The target is a bacterial protein with an AAA-type ATPase core domain, and the sequence used here may cover only one domain of it. The binding site lies across several strands and their adjoining loops, with a mix of charged and aromatic side chains.

Target sequence: MHIESISLKNFKSFRRAQMEGIPKFCVLVGANGTGKSTLFGVFDFLREALSSNLHTALVKAGGSRGFQEVKSRGAEGNIEIELKFREHDNAPLVTYFLEIGEDNGRPIVEREILKYRRGSGGQPWHFLDFSRGVGIRAGSHFVNEI

Starting antibody Fv: VH: QVQLQESGPGLVKPSETLSLTCTVSGGSTSDRIKLWGWIRQPPGKGLEWIGSIDYDGDTDYNPSLKSRVTISVDTSKNQFSLKMNSMTAADTAVYYCARLTPVRTDSGELIGSEYFDYWGQGTLVTVSS VL: QSALTQPPSVSGAPGQRVAISCTGSSATFNDENDAHWYQQLPRTAPKLLIYGNDKRASGVPDRFSGSQSGTSASLVITGLQPEDEADYFCQSWDSSLGGYVFGTGTKVTVL

Co-folded model of the target and the binder:
């Protein structure tokens, strides 16, 4: 599996950050406190959210304040995380997107998308989409809120 | 409500390039699920899909037109555009922009059998010397 | 030639039933590719009528219904009204061509 792109909005120190065209071997360079640990923390957060639930992932990433600590200080809008990756060199590009908001003080999954092309010559897109107030939540792969 | 509006010249000389822009309001070209498409209709004839683009610039083109078509998106302006090279009299048509939406299953999955749910009013492009 | 073939015209008196066929193939109608239908009134843009084989778009009356079976789709108009006089197009994705395709179009005339 090769991650080709990472995009973040309102996640800890990253108000808006994007890395595209990421090679198979990538070295992150910078002084401590420049966001390297925050960037790796995105993967730990996603792993916990997918394996456990959103609340547990937020508490692990932000402590007792959870969503309030993980969301960038003073930011307007929701937390957004987008990954683009391939399972192998010739596999279709897969896009995963997660939007995290708050409803009456509770963290919620506002949007979750998995998008990819289906085979050669097929429909350009096949994806899973969850939106609050729209459609039915699908599959065990989606982030549970509790 | 989503509204789409085509703009551009209504007259193009033979061999020159058509350039059209679609401005989107009430919706966003940054939407990760929707596609943005161009369709044409010669006077008194049927509909022909030209191509489509997503928020990220990924395109599909009608294979019969692909060699002379370029579609682009500018999410900061909420617009997408069509360029078609080497225009001939056979390219005289009403040109529409439209949004494409995938069918959603009862389980909430999207299957990608896209339909054109909102259309612009169309703009007539005549190719004449 | 056309991947989706429709009769050039159909007609009916007010209150009658008309049906419009859309003949395709296994490349245009299958478990992954649905039929969609559009109404085009004179000198206007097409408007979505039916999507996902049988689902009515918002504001479309119950007298419009769609179905898909085998390699064909059908649009049925019951209780035909004068305002239904228009051109009707089916549409799908064609897996063998690699593109969206529209049917040849059917003019509905209300007598």

All structures and binding effects here were inferred by computation, not observed. Binder residues are labelled HC (heavy chain) or LC (light chain), and unlabelled residues belong to the target. Numbering runs sequentially along each chain.

Step 1 mutated HC serine 113 to lysine in CDR-H3, where the serine had no steady contact with the target. This was predicted to be neutral for binding. The lysine found no lasting partner either, which probably explains the result, and the starting design was kept.

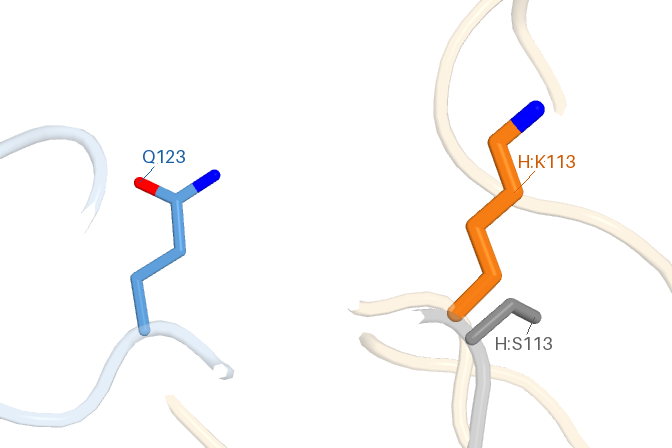
HC serine 113 to lysine near Gln123, with the old side chain gray, the new one orange and target residues blue. Dashes in these pictures mark polar contacts in a single prediction; the text goes by what most predictions agree on, which may be fewer bonds.

Step 2 changed HC glutamate 114 to tyrosine, at a CDR-H3 position that only grazed Pro124 and Trp125. The variant was predicted to bind more strongly and became the best design so far. The tyrosine packed against Pro124, and HC Ile111 gained contact with Trp125. Aromatic rings sit well against proline, so the tyrosine likely used a surface that offered little to a carboxylate.

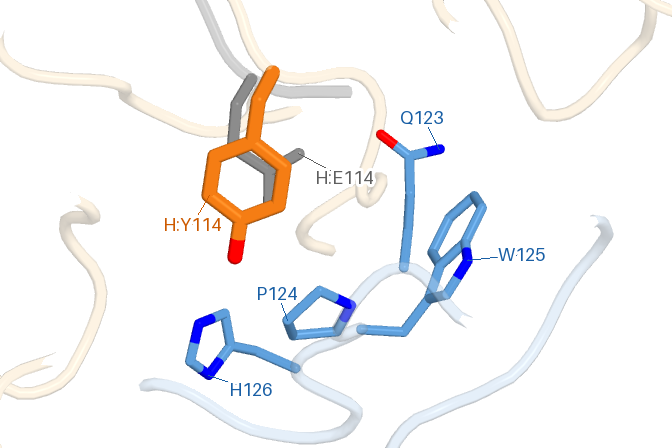
HC glutamate 114 to tyrosine, with Gln123, Pro124, Trp125 and His126.

Step 3 combined HC aspartate 54 to leucine, HC aspartate 58 to leucine and LC tyrosine 100 to threonine. The two CDR-H2 aspartates had formed salt bridges with Lys115 and Arg117, respectively, while the tyrosine brushed Gln123. The change hurt predicted binding badly, and the complex could not be modelled reliably. Leucine cannot pair with a positive charge, so the missing salt bridges are the likely cause, although the three mutations were not separated.

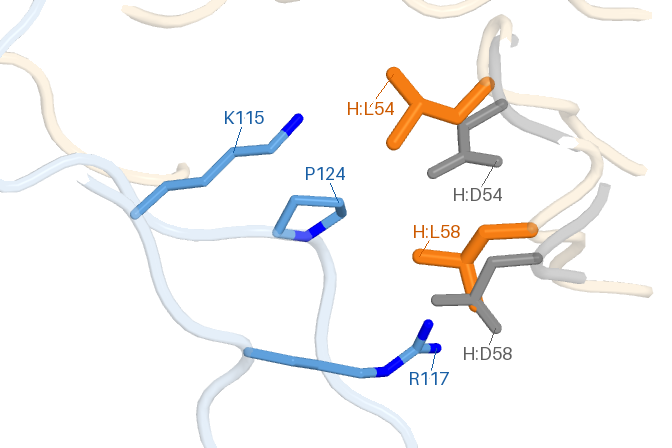
HC aspartate 54 to leucine and HC aspartate 58 to leucine, with Lys115, Arg117 and Pro124.

Step 4 introduced HC leucine 110 to glutamine, LC glutamate 32 to aspartate and LC serine 95 to asparagine. The leucine had rested against His126 and Asp129, the glutamate against Trp125, and the serine had no regular partner. The expected effect on affinity was beneficial, and all three were carried forward.

HC Gln110 packed against Trp125 and His126 and hydrogen-bonded to both the backbone and side chain of His126. LC Asp32 kept the Trp125 contact and added a salt bridge with Arg118, while LC Asn95 lightly touched the loop around Gly121. The new polar pairings plausibly helped, but this step alone could not apportion the credit.

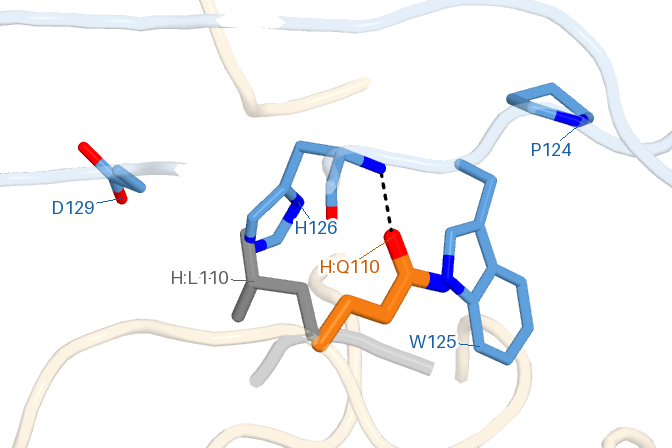
HC leucine 110 to glutamine, with Pro124, Trp125, His126 and Asp129.

Step 5 tried HC glutamine 110 to arginine, replacing the residue that had just paired with Trp125 and His126. The mutation was modelled as neutral for binding and was not kept. The arginine packed against Phe127 instead, with a hydrogen bond between their backbones, and HC Asp31 gained a salt bridge with Arg111. One set of contacts seemed to have been traded for another of similar value.

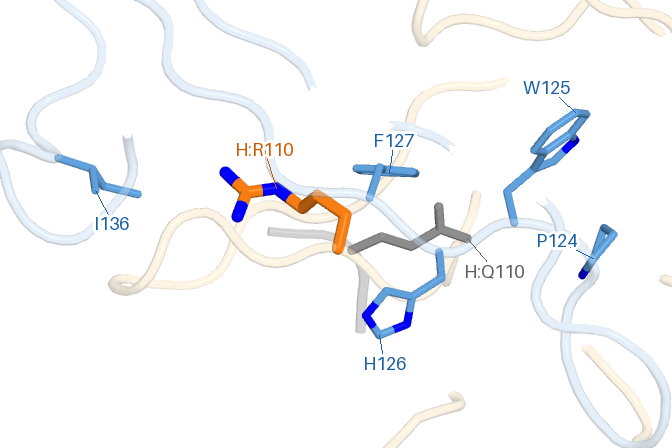
HC glutamine 110 to arginine, with Pro124, Trp125, His126, Phe127 and Ile136.

Step 6 made HC glutamine 110 to methionine, again starting from the glutamine's contacts with Trp125 and His126. The variant was predicted to bind about as strongly as the best design so far, so glutamine stayed. Methionine only skimmed His126, though other HC residues gained packing against Trp125 and Phe127. Evidently the glutamine's hydrogen bonds were not indispensable.

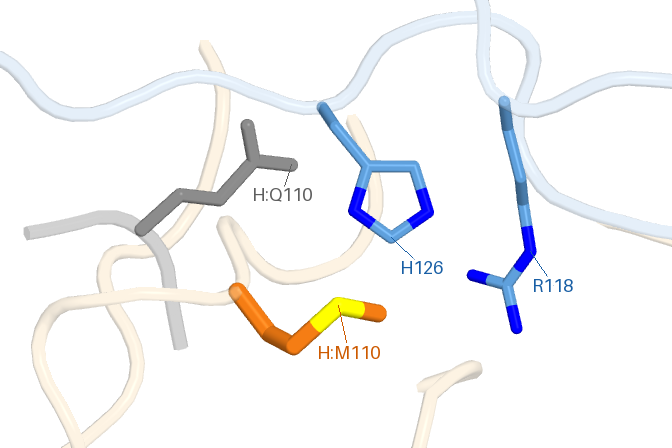
HC glutamine 110 to methionine, with Arg118 and His126, the old binder laid onto the new pose.

Step 7 took HC glutamine 110 to leucine, restoring the original residue at that same Trp125 and His126 contact. The change hurt predicted binding. Leucine lay against Phe127 and Asp129, without the hydrogen bonds to His126.

This single reversal suggested that the glutamine had contributed to the gain in step 4. Lost hydrogen bonds cannot be the whole explanation, since methionine lacked them too and gained similar packing elsewhere. Perhaps a longer, more flexible side chain fitted here better than branched leucine.

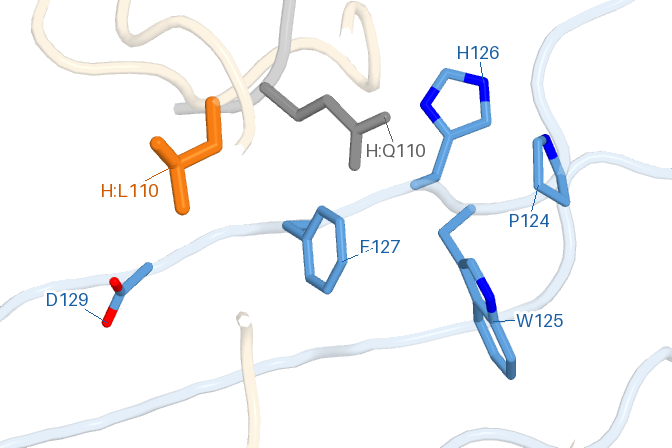
HC glutamine 110 to leucine, with Pro124, Trp125, His126, Phe127 and Asp129.

Step 8 changed HC arginine 32 to asparagine in CDR-H1. The arginine had formed a salt bridge with Glu82, lain across Phe97 and Ile113, and hydrogen-bonded through its backbone to Lys115. The computed effect on affinity was strongly detrimental. Of those contacts, asparagine kept only Ile113, and despite a new backbone hydrogen bond to His126, HC Tyr55 also lost its bond to Glu82. Asparagine probably lacked both the reach to cover the hydrophobic patch and the charge to pair with the acid.

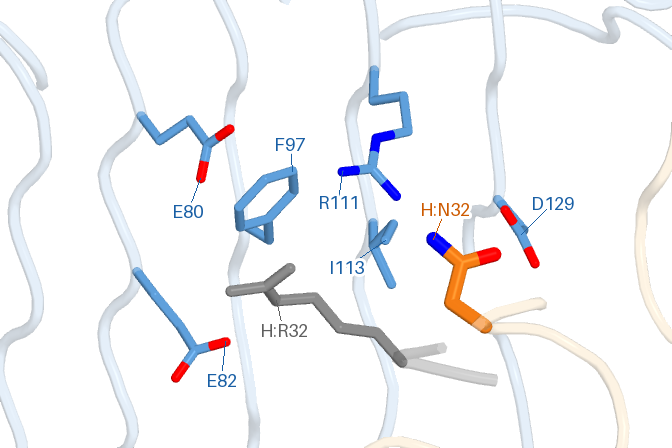
HC arginine 32 to asparagine, with Glu80, Glu82, Phe97, Arg111, Ile113 and Asp129.

Step 9 brought together HC aspartate 56 to serine, HC arginine 104 to lysine, LC glycine 99 to alanine and LC tyrosine 100 to aspartate. The aspartate had formed a salt bridge with Lys84 but also sat near the like-charged Glu82. The arginine had paired with Asp129, the glycine had no steady contact, and the tyrosine grazed Pro124. The set was predicted to be favorable for binding and became the best design so far.

HC Ser56 only brushed Lys84, while HC Lys104 kept the Asp129 salt bridge and added packing there. LC Ala99 still had no partner, and LC Asp100 lightly touched Gln123. Elsewhere, HC Tyr114 gained a hydrogen bond to the Pro124 backbone, and LC Trp93 gained one to the Gly121 backbone. Less repulsion near Glu82 and a closer fit to this loop may both have helped, but no mutation was isolated.

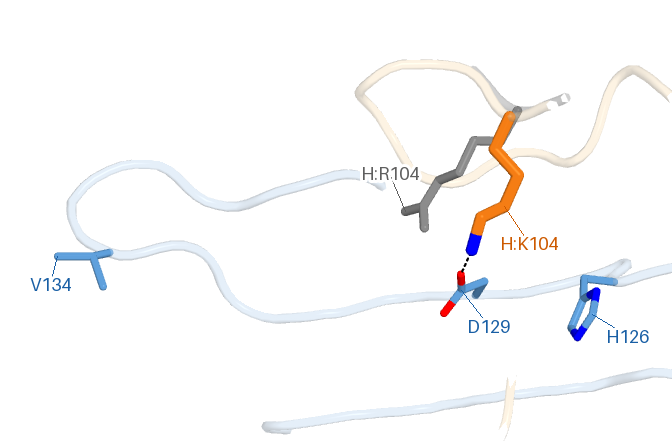
HC arginine 104 to lysine, with His126, Asp129 and Val134.

Step 10 combined HC isoleucine 33 to valine, HC glutamine 110 to leucine and HC glycine 112 to histidine. The isoleucine had packed against Ile113, His126 and Asp129, the glutamine had engaged Trp125 and His126, and the glycine had just touched Trp125. The variant was predicted to bind much less strongly. All three replacements made only glancing contacts. The leucine had already fared worse alone, and the shorter valine or bulkier histidine may have added to the loss.

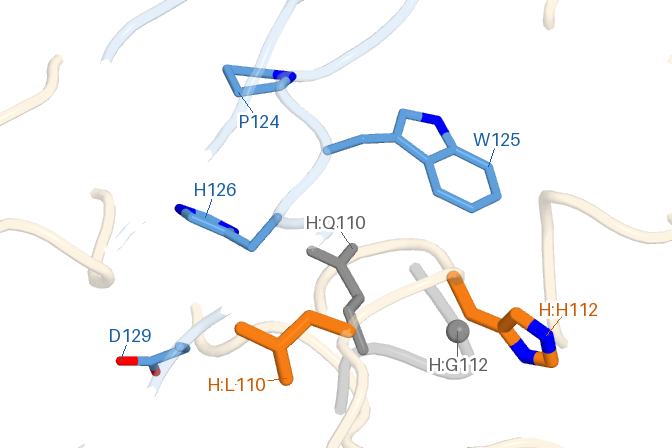
HC glutamine 110 to leucine and HC glycine 112 to histidine, with Pro124, Trp125, His126 and Asp129.

Step 11 restored three starting residues through HC tyrosine 114 to glutamate, LC asparagine 95 to serine and LC aspartate 100 to tyrosine. HC Tyr114 had packed against Gln123 and Pro124 and bonded to the latter's backbone, whereas both LC residues had only skirted that loop. The change hurt predicted binding severely. The binder shifted position, the three new residues hardly touched the loop, and HC Gln110 lost contacts with His126. Losing HC Tyr114 was the likeliest cause, given step 2, though the LC mutations may have mattered too.

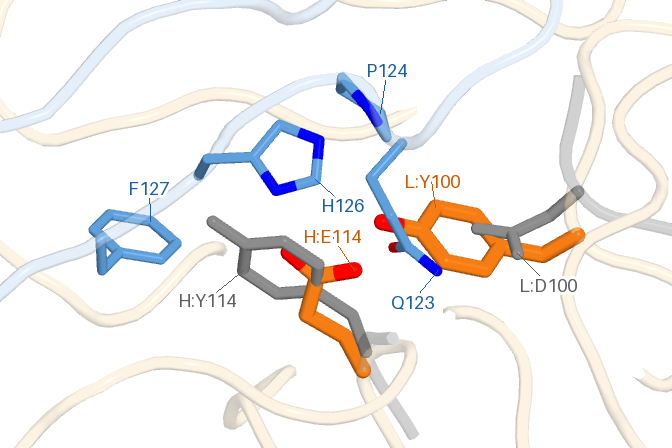
HC tyrosine 114 to glutamate and LC aspartate 100 to tyrosine, with Gln123, Pro124, His126 and Phe127.

Step 12 tested HC leucine 35 to isoleucine, HC threonine 59 to isoleucine and HC serine 113 to leucine. The leucine and serine had brushed Gln123, and the threonine Arg117. No appreciable effect on affinity was expected from the result, and the set was not kept. HC Leu113 packed against Trp125, but the isoleucines made little or no contact, and HC Gln110 lost its packing against His126. Small gains and losses may have cancelled.

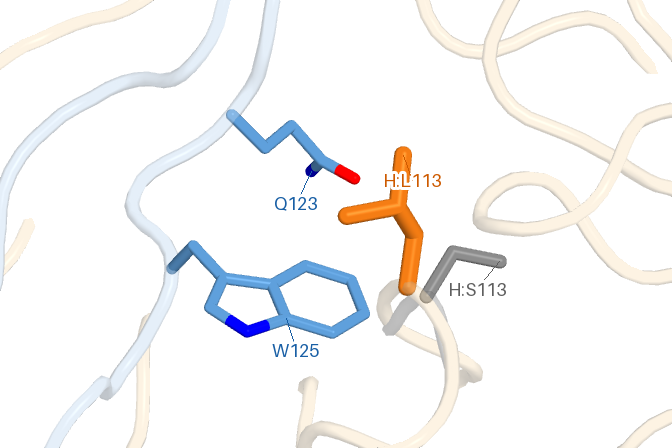
HC serine 113 to leucine, with Gln123 and Trp125.

Step 13 mutated HC glycine 112 to tyrosine, where the glycine had lightly touched Trp125. This was predicted to be highly unfavorable for binding. The ring packed against His126, but the binder moved, and HC Gln110 lost its packing and its hydrogen bond to the His126 backbone. Together with the histidine variant in step 10, this suggested that CDR-H3 lacked room for a ring here or relied on glycine's flexibility.

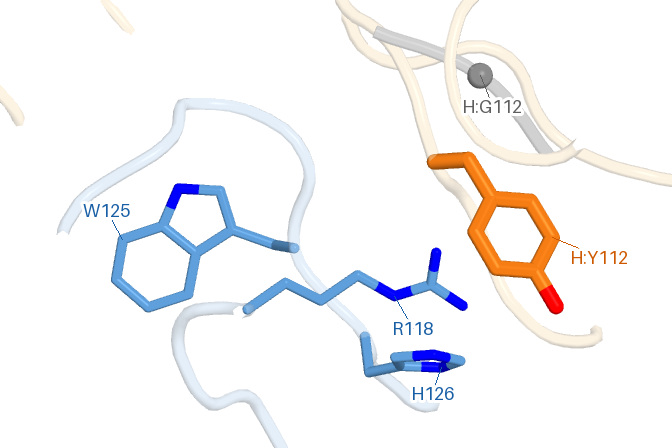
HC glycine 112 to tyrosine, with Arg118, Trp125 and His126.

Step 14 combined HC arginine 32 to asparagine, HC tyrosine 55 to phenylalanine and HC tyrosine 114 to glutamate. The arginine had engaged Glu82, Phe97, Ile113 and Lys115, HC Tyr55 had hydrogen-bonded to Glu82 and Lys84, and HC Tyr114 had held Gln123 and Pro124. The variant was predicted to bind far less strongly, and no trustworthy arrangement of the complex emerged. The asparagine and glutamate had each fared worse in single comparisons, so the cost of removing the HC Tyr55 hydroxyl remained unknown.

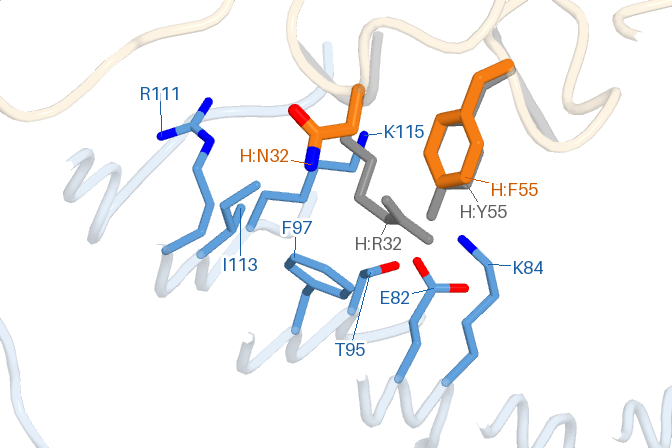
HC arginine 32 to asparagine and HC tyrosine 55 to phenylalanine, laid onto the earlier design's pose, with Glu82, Lys84, Phe97, Ile113 and Lys115.

The best design overall came from step 9 and carried the mutations of steps 2, 4 and 9. It was predicted to bind far better than the start, with a confidently modelled interface.

Final design: VH: QVQLQESGPGLVKPSETLSLTCTVSGGSTSDRIKLWGWIRQPPGKGLEWIGSIDYSGDTDYNPSLKSRVTISVDTSKNQFSLKMNSMTAADTAVYYCARLTPVKTDSGEQIGSYYFDYWGQGTLVTVSS VL: QSALTQPPSVSGAPGQRVAISCTGSSATFNDDNDAHWYQQLPRTAPKLLIYGNDKRASGVPDRFSGSQSGTSASLVITGLQPEDEADYFCQSWDNSLGADVFGTGTKVTVL

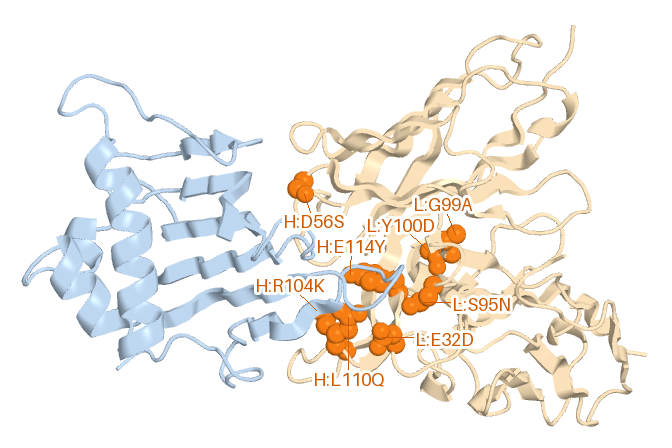
The whole final complex, with the target pale blue, the binder pale orange and side chains that differ from the start as orange spheres.

On the target's strands, the predictions favored a long, positive side chain at HC position 32, pairing with Glu82 while covering Phe97 and Ile113. Along the loop leading into Trp125 and His126, they favored tyrosine at HC 114 against Pro124, glycine at HC 112, and glutamine at HC 110, where arginine and methionine did about as well.

The best model also matched charges, with HC Asp54 facing Lys115, HC Asp58 and HC Asp60 facing Arg117, LC Asp32 facing Arg118, and HC Lys104 facing Asp129. HC Ile33 and LC Trp93 supplied packing, HC Tyr55 supplied hydrogen bonds, and a neutral HC Ser56 avoided a like charge near Glu82, though none of these was tested alone. The predictions argued against asparagine at HC 32, leucine at HC 110, bulky rings at HC 112, glutamate at HC 114, and probably against hydrophobic replacements for the aspartates facing Lys115 and Arg117.